# Minibinder mutants against glycerol-3-phosphate dehydrogenase from Gammaproteobacteria

Target sequence: MQLGGAVKNVIAIGAGMSDGIGFGANARTALITRGLAEMSRLGAALGADPATFMGMAGLGDLVLTCTDNQSRNRRFGMMLGQGMDVQSAQEKIGQVVEGYRNTKEVRELAHRFGVEMPITEEIYQVLYCGKNAREAALTLLGRARKDERSSH

Starting binder: SEIARLEKIMRILKEMLPYIEEELAESDDDDEETIEYRELYRIIAPALVEYYRLYKAAVREANQ

Folding the sequences together gives this model.
Amino acid sequence: MQLGGAVKNVIAIGAGMSDGIGFGANARTALITRGLAEMSRLGAALGADPATFMGMAGLGDLVLTCTDNQSRNRRFGMMLGQGMDVQSAQEKIGQVVEGYRNTKEVRELAHRFGVEMPITEEIYQVLYCGKNAREAALTLLGRARKDERSSH
Amino acid sequence: SEIARLEKIMRILKEMLPYIEEELAESDDDDEETIEYRELYRIIAPALVEYYRLYKAAVREANQ
């Protein structure tokens, strides 16, 4: 598995979901940045040098994948954020959405190495466990963490 | 177009740096998350400089 490409695809789904829900550019930027932190964390746990793993070209590709509607992963995320169920969104795209499989693969790797990847985990819950996309996005943006802190 | 692509990349990377700077300003120096965000800054800032060089070259080429 090409690790950088796989994590990039997962982040692109998240960025699409955020935009599809209507959270705006600041939320998307925060999500992309937090996603890079997850990617770096996983790479470090696997013994990779972040500079080699997330070089200039990789960063550019990540940004474009997360913000360009030609990206299938981004469009998939947008459809989910707009309320479409996973199967219907896959059928509407009509081609393989690599981020769907990559989400499960990255999550399994993260669990194996004891790496916390909150974005990957929330997207996994939406794609494979039926979690509501809006609920997942609210958790990622810190509103759920803020609410949990108030409750605890 | 290549110029528009480079402009989008530079814009997003420029937005990410202030976000990282705010997180670093609010964190302890020894926190694992702080170390992580410092590393991201060290990767993103030089990349932005290189993208600016590519952008200038693309603009010069388009003007020929």
């Amino acid at each position: 598995m090409q690790l950088g490409g796989a994590v990039k695809n997962v982040i692109a789904i998240g960025a699409g979901m955020s935009d599809g829900i209507g959270f705006g550019a600041n939320a998307r930027t925060a999500l992309i940045t937090r996603g890079l932190a997850e990617m770096s964390r996983l790479g470090a746990a696997l013994g990779a040098d972040p500079a080699t793993f997330m070089g200039m070209a990789g960063l550019g590709d990540l940004v474009l994948t997360c913000t360009d509607n030609q990206s299938r992963n981004r469009r998939f995320g947008m459809m989910l954020g707009q309320g479409m169920d996973v199967q219907s969104a896959q059928e509407k795209i009509g081609q393989v959405v690599e981020g769907y499989r990559n989400t499960k693969e990255v999550r399994e790797l993260a669990h194996r190495f004891g790496v916390e990847m909150p974005i990957t985990e929330e997207i996994y819950q939406v794609l494979y466990c039926g979690k509501n996309a809006r609920e997942a996005a609210l958790t990622l943006l810190g509103r759920a963490r803020k609410d949990e802190r108030s409750s605890h | 177009s290549e110029i528009a692509r480079l402009e989008k990349i530079m814009r997003i990377l420029k937005e990410m740096l202030p976000y990282i700077e705010e997180e670093l300003a609010e964190s302890d120096d020894d926190d694992e998350e702080t170390i992580e965000y410092r590393e991201l800054y060290r990767i993103i800032a030089p990349a932005l400089v290189e993208y600016y060089r590519l952008y200038k070259a693309a603009v010069r080429e388009a003007n020929q």

Every structure and binding outcome here is a computational prediction, not a measurement.

## p.Tyr51Arg

The starting binder is our first baseline. Its Tyr51, in helix 2, rests against target Met56 and Gly60 and hydrogen-bonds to their backbones. The predicted effect of p.Tyr51Arg on binding is unfavorable, so the baseline stands.

Arginine keeps the Met56 interactions but loses Gly60. Glycine leaves backbone exposed, which a flat ring probably covers better than a flexible, charged chain.

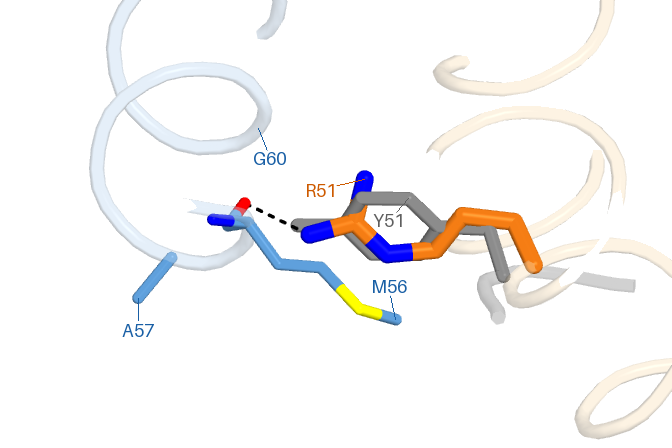
Binder p.Tyr51Arg near target Met56, Ala57 and Gly60, with the old side chain gray, the new one orange and target residues blue. Throughout, dashed lines are the polar contacts of just the one model drawn; the text counts only contacts that most of the models share.

## p.Lys8Val + p.Ile9His

In helix 1, binder Lys8 hydrogen-bonds to the backbone of target Thr67, while Ile9 lies against target Gly60 and Leu64. For binding, p.Lys8Val + p.Ile9His is predicted to be detrimental and is set aside.

Valine cannot make lysine's bond. Histidine adds target Val63 and a bond to the Gly60 backbone, but binder Tyr51 stops resting on Gly60. Either replacement could be responsible.

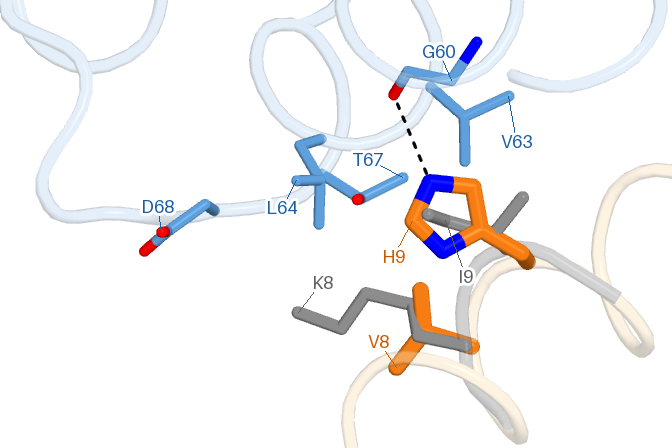
Binder p.Lys8Val + p.Ile9His near target Gly60, Val63, Leu64, Thr67 and Asp68.

## p.Ile9Met + p.Met16Arg

Binder Ile9 covers target Gly60 and Leu64, and Met16, two turns along, meets target Ile32 and Thr33. The p.Ile9Met + p.Met16Arg mutant is one to drop, with far weaker predicted binding.

No reliable bound arrangement emerges, leaving no new contacts to interpret. Putting a charge against greasy Ile32 is a plausible but untested cause.

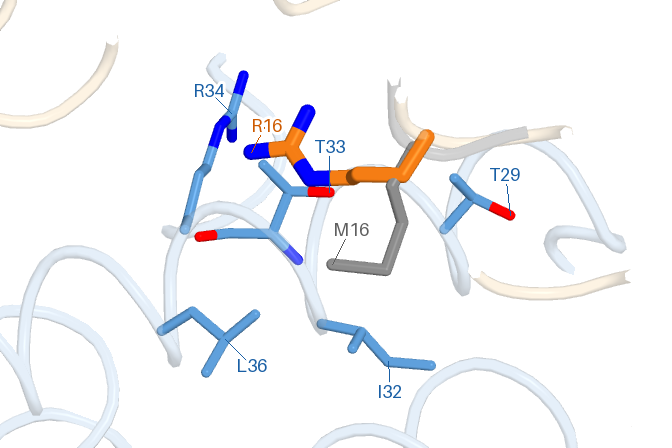
Binder p.Met16Arg, laid onto the earlier design's pose, near target Thr29, Ile32, Thr33, Arg34 and Leu36.

## p.Ile12Thr

Binder Ile12, in helix 1, touches target Val63 and Thr67. With p.Ile12Thr, predicted binding moves upward, and this mutant becomes the baseline.

Threonine keeps Val63 and lets go of Thr67, so added contact cannot explain the gain. A smaller, partly polar side chain that retains isoleucine's branching may simply fit more comfortably.

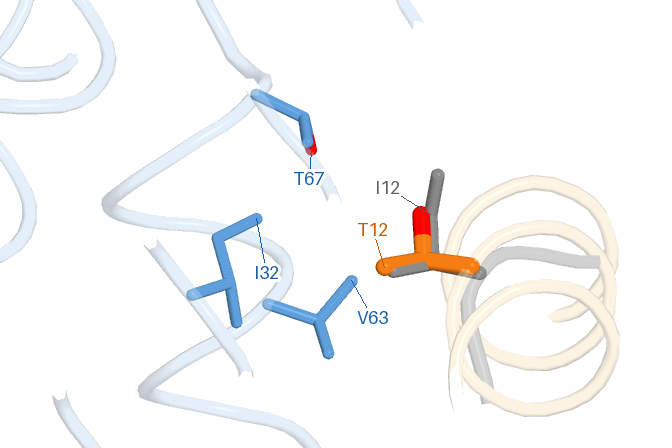
Binder p.Ile12Thr near target Ile32, Val63 and Thr67.

## p.Ile9Leu + p.Met16Ser

Binder Ile9 sits against target Gly60 and Leu64, and Met16 against target Ile32 and Thr33. For p.Ile9Leu + p.Met16Ser, the model expects binding to fall sharply, and the baseline stays.

The binder settles into a different position. Leucine keeps isoleucine's partners and adds target Val63, while serine hydrogen-bonds to Thr33 but leaves Ile32. Losing methionine's nonpolar bulk is the likelier cost, though neither replacement is tested alone.

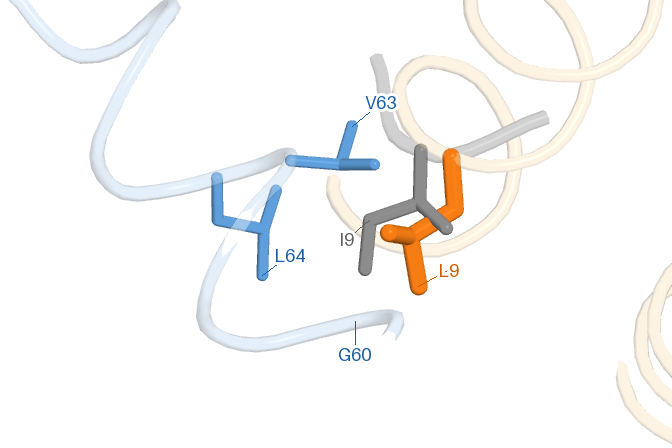
Binder p.Ile9Leu near target Gly60, Val63 and Leu64.

## p.Glu26Tyr + p.Glu50Tyr

Binder Glu26, in helix 1, has no lasting hold on the target, while Glu50, in helix 2, leans on target Met56. Following p.Glu26Tyr + p.Glu50Tyr, the complex shows impaired predicted binding, so neither is kept.

Tyr26 finds no partner. Tyr50 still meets Met56, but binder Leu54 loses its contact there, perhaps crowded out by the ring.

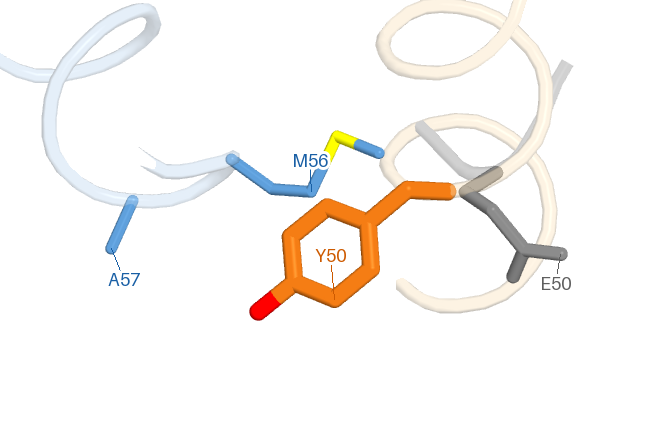
Binder p.Glu50Tyr near target Met56 and Ala57.

## p.Ile43His + p.Glu50Gln

In the baseline's helix 2, Ile43 touches target Met54 and Glu50 touches target Met56. The computed verdict on p.Ile43His + p.Glu50Gln is favorable, making this the new baseline.

Both residues keep their partners, and binder Tyr37 gains contact with target Ala37. Glutamine removes a charge beside a nonpolar side chain, and histidine offers methionine a flat ring. Either could help, and the credit cannot be divided.

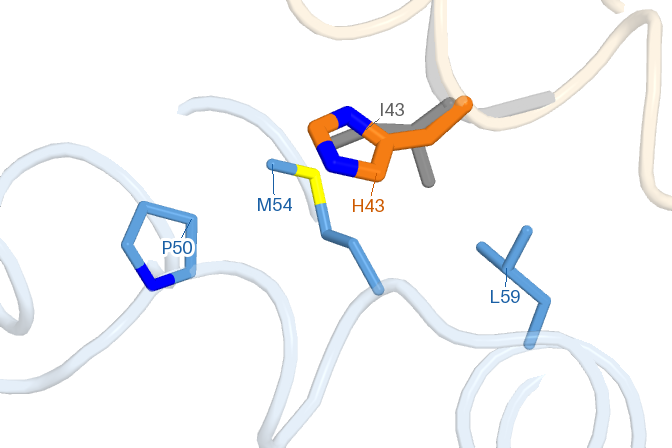
Binder p.Ile43His near target Pro50, Met54 and Leu59.

## p.Thr12Leu + p.Tyr51Thr

Binder Thr12 touches target Val63, and Tyr51 spans target Met56 and Gly60, bonding to the Met56 backbone. For modelled binding, p.Thr12Leu + p.Tyr51Thr is strongly detrimental and is discarded.

Leucine reaches further, to target Thr29 and Ile32, but binder Met16 loses Ile32. Thr51 only grazes Met56 and forfeits the bond. Crowding at one site and a gap at the other may both contribute.

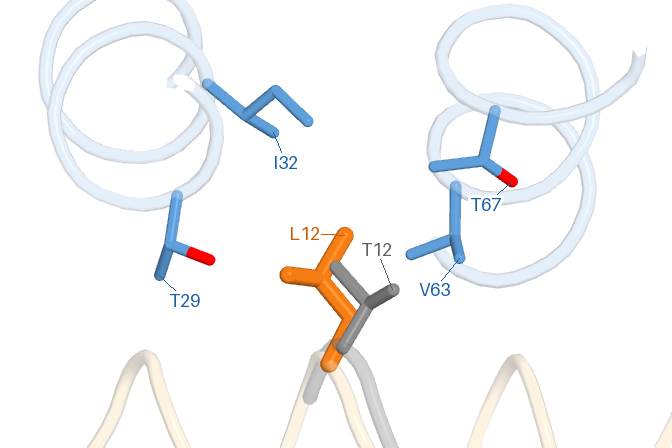
Binder p.Thr12Leu near target Thr29, Ile32, Val63 and Thr67.

## p.Val49Pro

Binder Val49 lies in helix 2 without a regular target partner. The p.Val49Pro mutant brings no real gain or loss in predicted binding, so valine stays.

Proline also stays off the target, while binder Tyr51 picks up a hydrogen bond to the target's Gly60 backbone. Proline usually strains a helix, but no net penalty shows here.

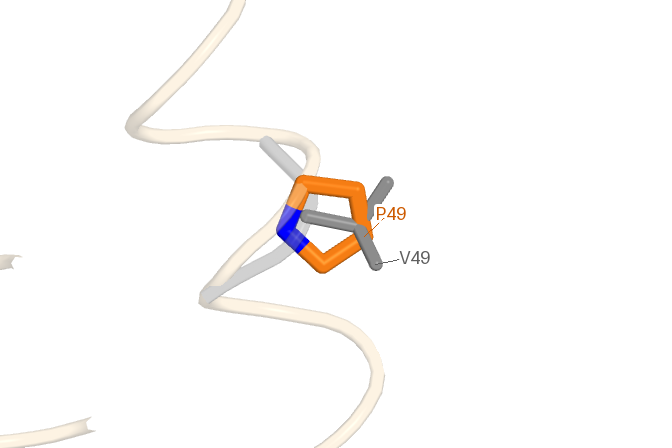
Binder p.Val49Pro, with no target residue close enough to draw.

## p.Leu13Tyr

Binder Leu13, in helix 1, just brushes target Leu59 and Val63. Under p.Leu13Tyr, predicted binding heads steeply downward, and leucine is retained.

Tyrosine presses against both and hydrogen-bonds to the target's Gly60 backbone. However, binder Met16 loses target Thr33, binder Tyr37 loses target Ala37, and binder Ile44 loses target Leu59. The large ring probably acts as a wedge, gaining its own contacts at the expense of both helices.

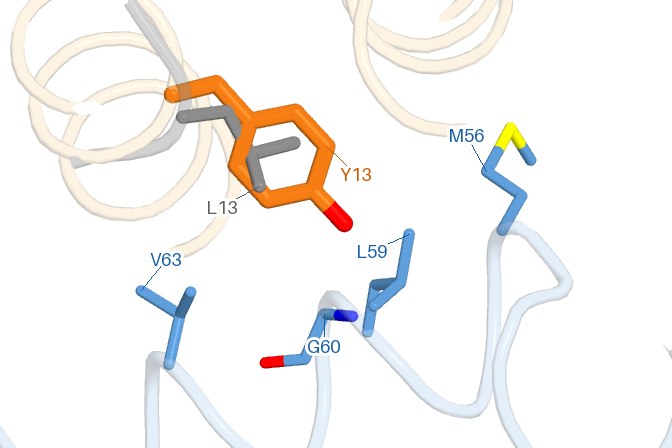
Binder p.Leu13Tyr near target Met56, Leu59, Gly60 and Val63.

## p.Ile9Val

Binder Ile9 rests on target Gly60 and Leu64. For p.Ile9Val, the model expects binding to hold about level, leaving the baseline unchanged.

Valine reaches the same partners. Isoleucine's extra carbon seems dispensable, with a compact, branched hydrocarbon enough for this patch.

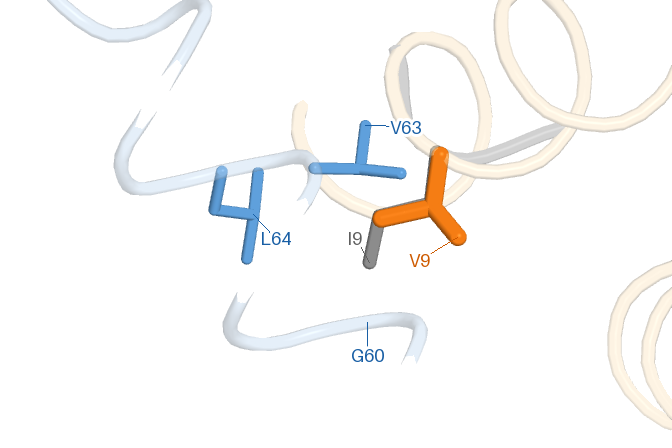
Binder p.Ile9Val near target Gly60, Val63 and Leu64.

## p.Thr12Ser + p.Tyr19Asn

Along helix 1, binder Thr12 meets target Val63, and Tyr19 lies over target Ala30 and Thr33. Following p.Thr12Ser + p.Tyr19Asn, the complex shows badly impaired predicted binding, and the mutant is dropped.

The binder repositions. Serine hydrogen-bonds to target Thr67, while asparagine moves toward target Ala25 and Asn26 and bonds to Thr29. Binder Glu15 loses Thr29, and binder Met16 loses Thr33. The new polar contacts apparently cannot make up for the original packing.

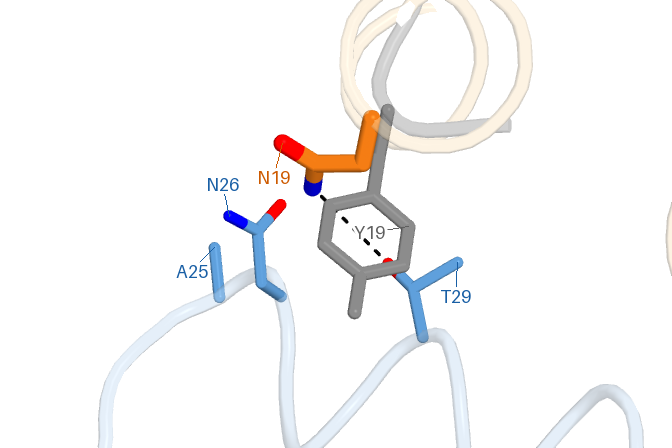
Binder p.Tyr19Asn near target Ala25, Asn26 and Thr29, with the old binder laid onto the new pose.

## p.Ser27Gly + p.His43Ile + p.Leu54Ala

Binder Ser27 sits in a loop, free of the target. In helix 2, His43 touches target Met54 and Leu54 touches target Met56. The computed call on p.Ser27Gly + p.His43Ile + p.Leu54Ala is unfavorable, so the baseline holds.

Gly27 stays free and Ile43 keeps Met54, but alanine falls short of Met56. That lost nonpolar contact may matter, as may a floppier loop or the removal of histidine.

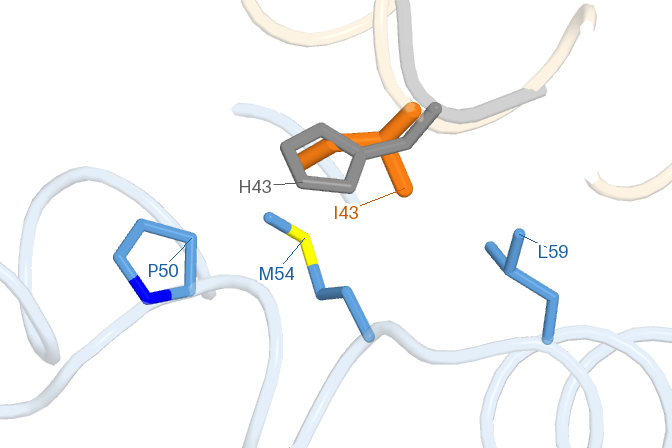
Binder p.His43Ile near target Pro50, Met54 and Leu59.

## p.Arg5Glu

Binder Arg5, early in helix 1, lies along target Leu64. For predicted binding, p.Arg5Glu is roughly neutral and is not carried forward.

Glutamate keeps the Leu64 contact, though its negative charge comes near that of target Asp68. The side chain's carbon stem may matter more here than its charged tip.

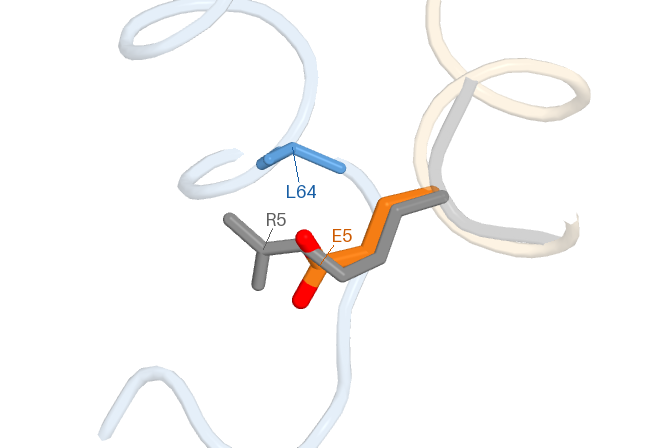
Binder p.Arg5Glu near target Leu64.

## p.Leu40Asn

Binder Leu40, in helix 2, nestles among target Leu36, Ala37 and Met54. The p.Leu40Asn mutant is predicted to bind worse and is dropped.

Asparagine keeps Leu36 and Met54 but loses Ala37. Although similar to leucine in shape, it gains no hydrogen bond to the target, so its amide is probably costly to bury in this greasy spot.

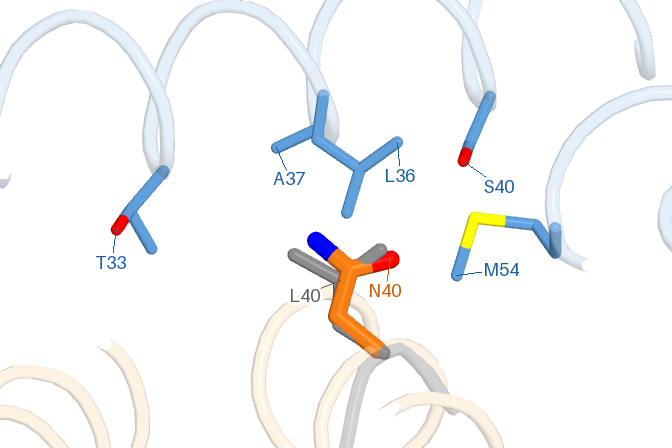
Binder p.Leu40Asn near target Thr33, Leu36, Ala37, Ser40 and Met54.

## p.Leu13Tyr + p.Glu36Asp + p.Glu39Pro

Binder Leu13 lightly contacts target Leu59 and Val63. In helix 2, Glu36 forms a salt bridge with target Arg41, and Glu39 skims target Met54. With p.Leu13Tyr + p.Glu36Asp + p.Glu39Pro, predicted binding turns sharply downward, and the baseline remains.

The model cannot place this binder with confidence. Tyr13 alone already carries a large penalty, so the effects of the shorter acid and the helical proline are unclear.

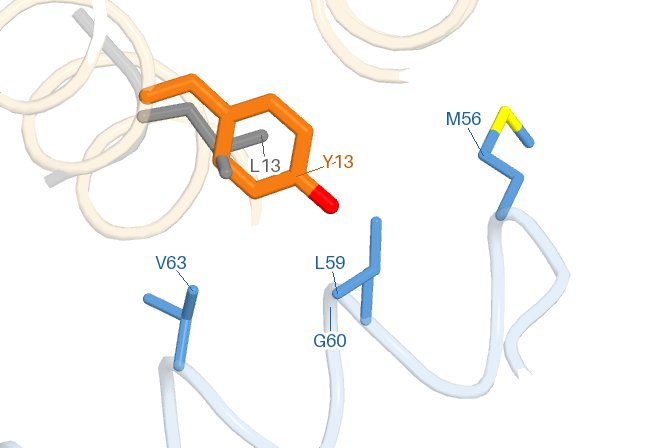
Binder p.Leu13Tyr near target Met56, Leu59, Gly60 and Val63.

## p.Pro18Ala + p.Glu22Arg + p.Glu32Pro

Binder Pro18 and Glu22, in helix 1, and Glu32, in helix 2, all lack consistent target contacts. For p.Pro18Ala + p.Glu22Arg + p.Glu32Pro, the model expects binding to rise, and this becomes the baseline.

The new residues also stay off the target. Elsewhere, binder His43 gains target Pro50, and binder Glu36 takes over from Tyr37 against target Ala37. The benefit may be structural, since alanine suits the middle of a helix and proline suits its start, but no replacement is tested separately.

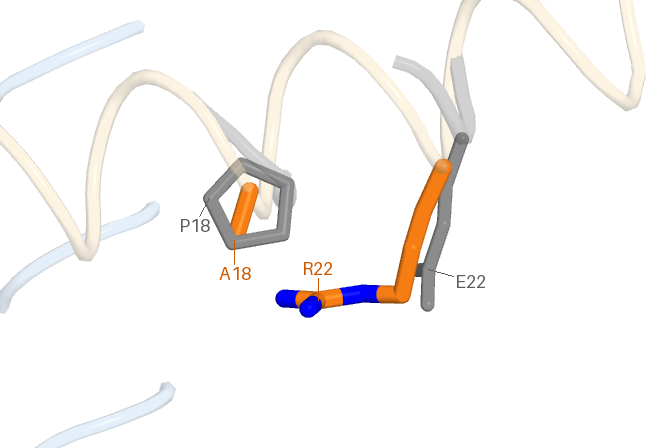
Binder p.Pro18Ala + p.Glu22Arg, with no target residue close enough to draw.

## p.Glu36Asp + p.Tyr37His

Binder Glu36 touches target Ala37 and pairs with target Arg41, while binder Tyr37 grazes target Arg34 and Ala37. Following p.Glu36Asp + p.Tyr37His, the complex shows weaker predicted binding, so both are left behind.

Aspartate preserves the salt bridge, histidine falls away from the target, and binder Ile44 loses target Leu36. The shorter acid might tug helix 2 out of place, or the smaller ring might support it less well.

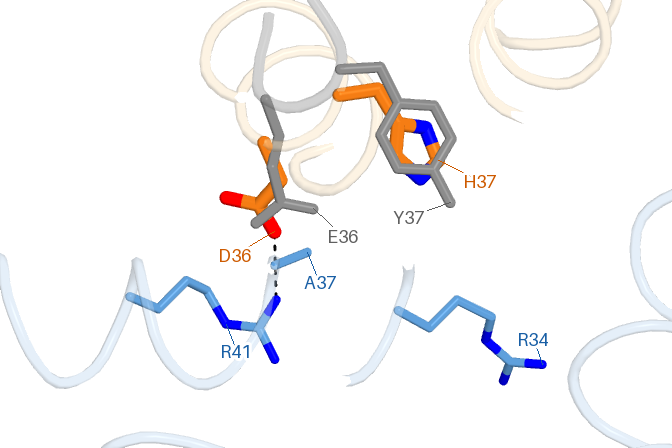
Binder p.Glu36Asp + p.Tyr37His near target Arg34, Ala37 and Arg41.

## The best design and what the target wants

The best design carries p.Ile12Thr + p.Pro18Ala + p.Glu22Arg + p.Glu32Pro + p.Ile43His + p.Glu50Gln. It is predicted to bind far better than the starting binder, with a confidently modelled interface.

Final binder: SEIARLEKIMRTLKEMLAYIERELAESDDDDPETIEYRELYRHIAPALVQYYRLYKAAVREANQ

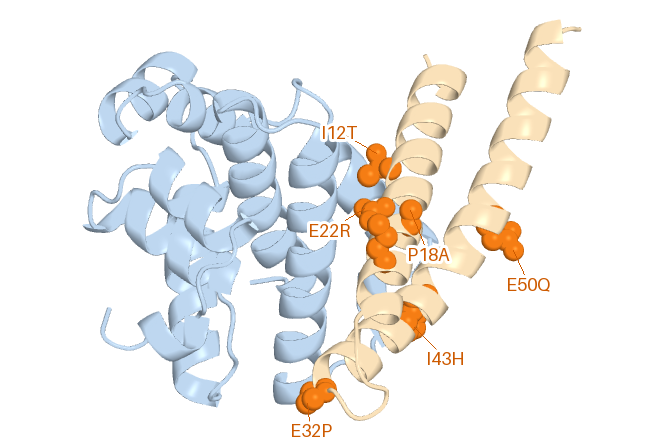
The whole final complex, with the target pale blue, the binder pale orange and side chains that differ from the start as orange spheres.

The predictions favor two helices covering a largely nonpolar target surface. On binder helix 1, that means isoleucine or valine at position 9 against target Gly60 and Leu64, with Thr12 and Leu13 against target Val63. Binder Met16 and Tyr19 cover target Ile32, Thr33 and Ala30, though their replacements are only tested in combinations.

On helix 2, the predictions favor nonpolar Leu40 and Ile44 around target Leu36, and aromatic Tyr51 over target Met56 and Gly60. Binder His43 beside target Pro50 and Met54 does well together with uncharged Gln50, which joins binder Leu54 at target Met56.

Polar links complete the modelled interface: binder Glu15 to target Thr29, binder Tyr19 to target Arg34, and binder Glu36 to target Arg41. Binder position 5 tolerates either charge, and supporting the helices away from the interface may also help.

The predictions argue against a bulky ring at binder position 13, an amide at 40, and giving up the ring at 51. Above all, they disfavor new contacts that come at the expense of existing packing.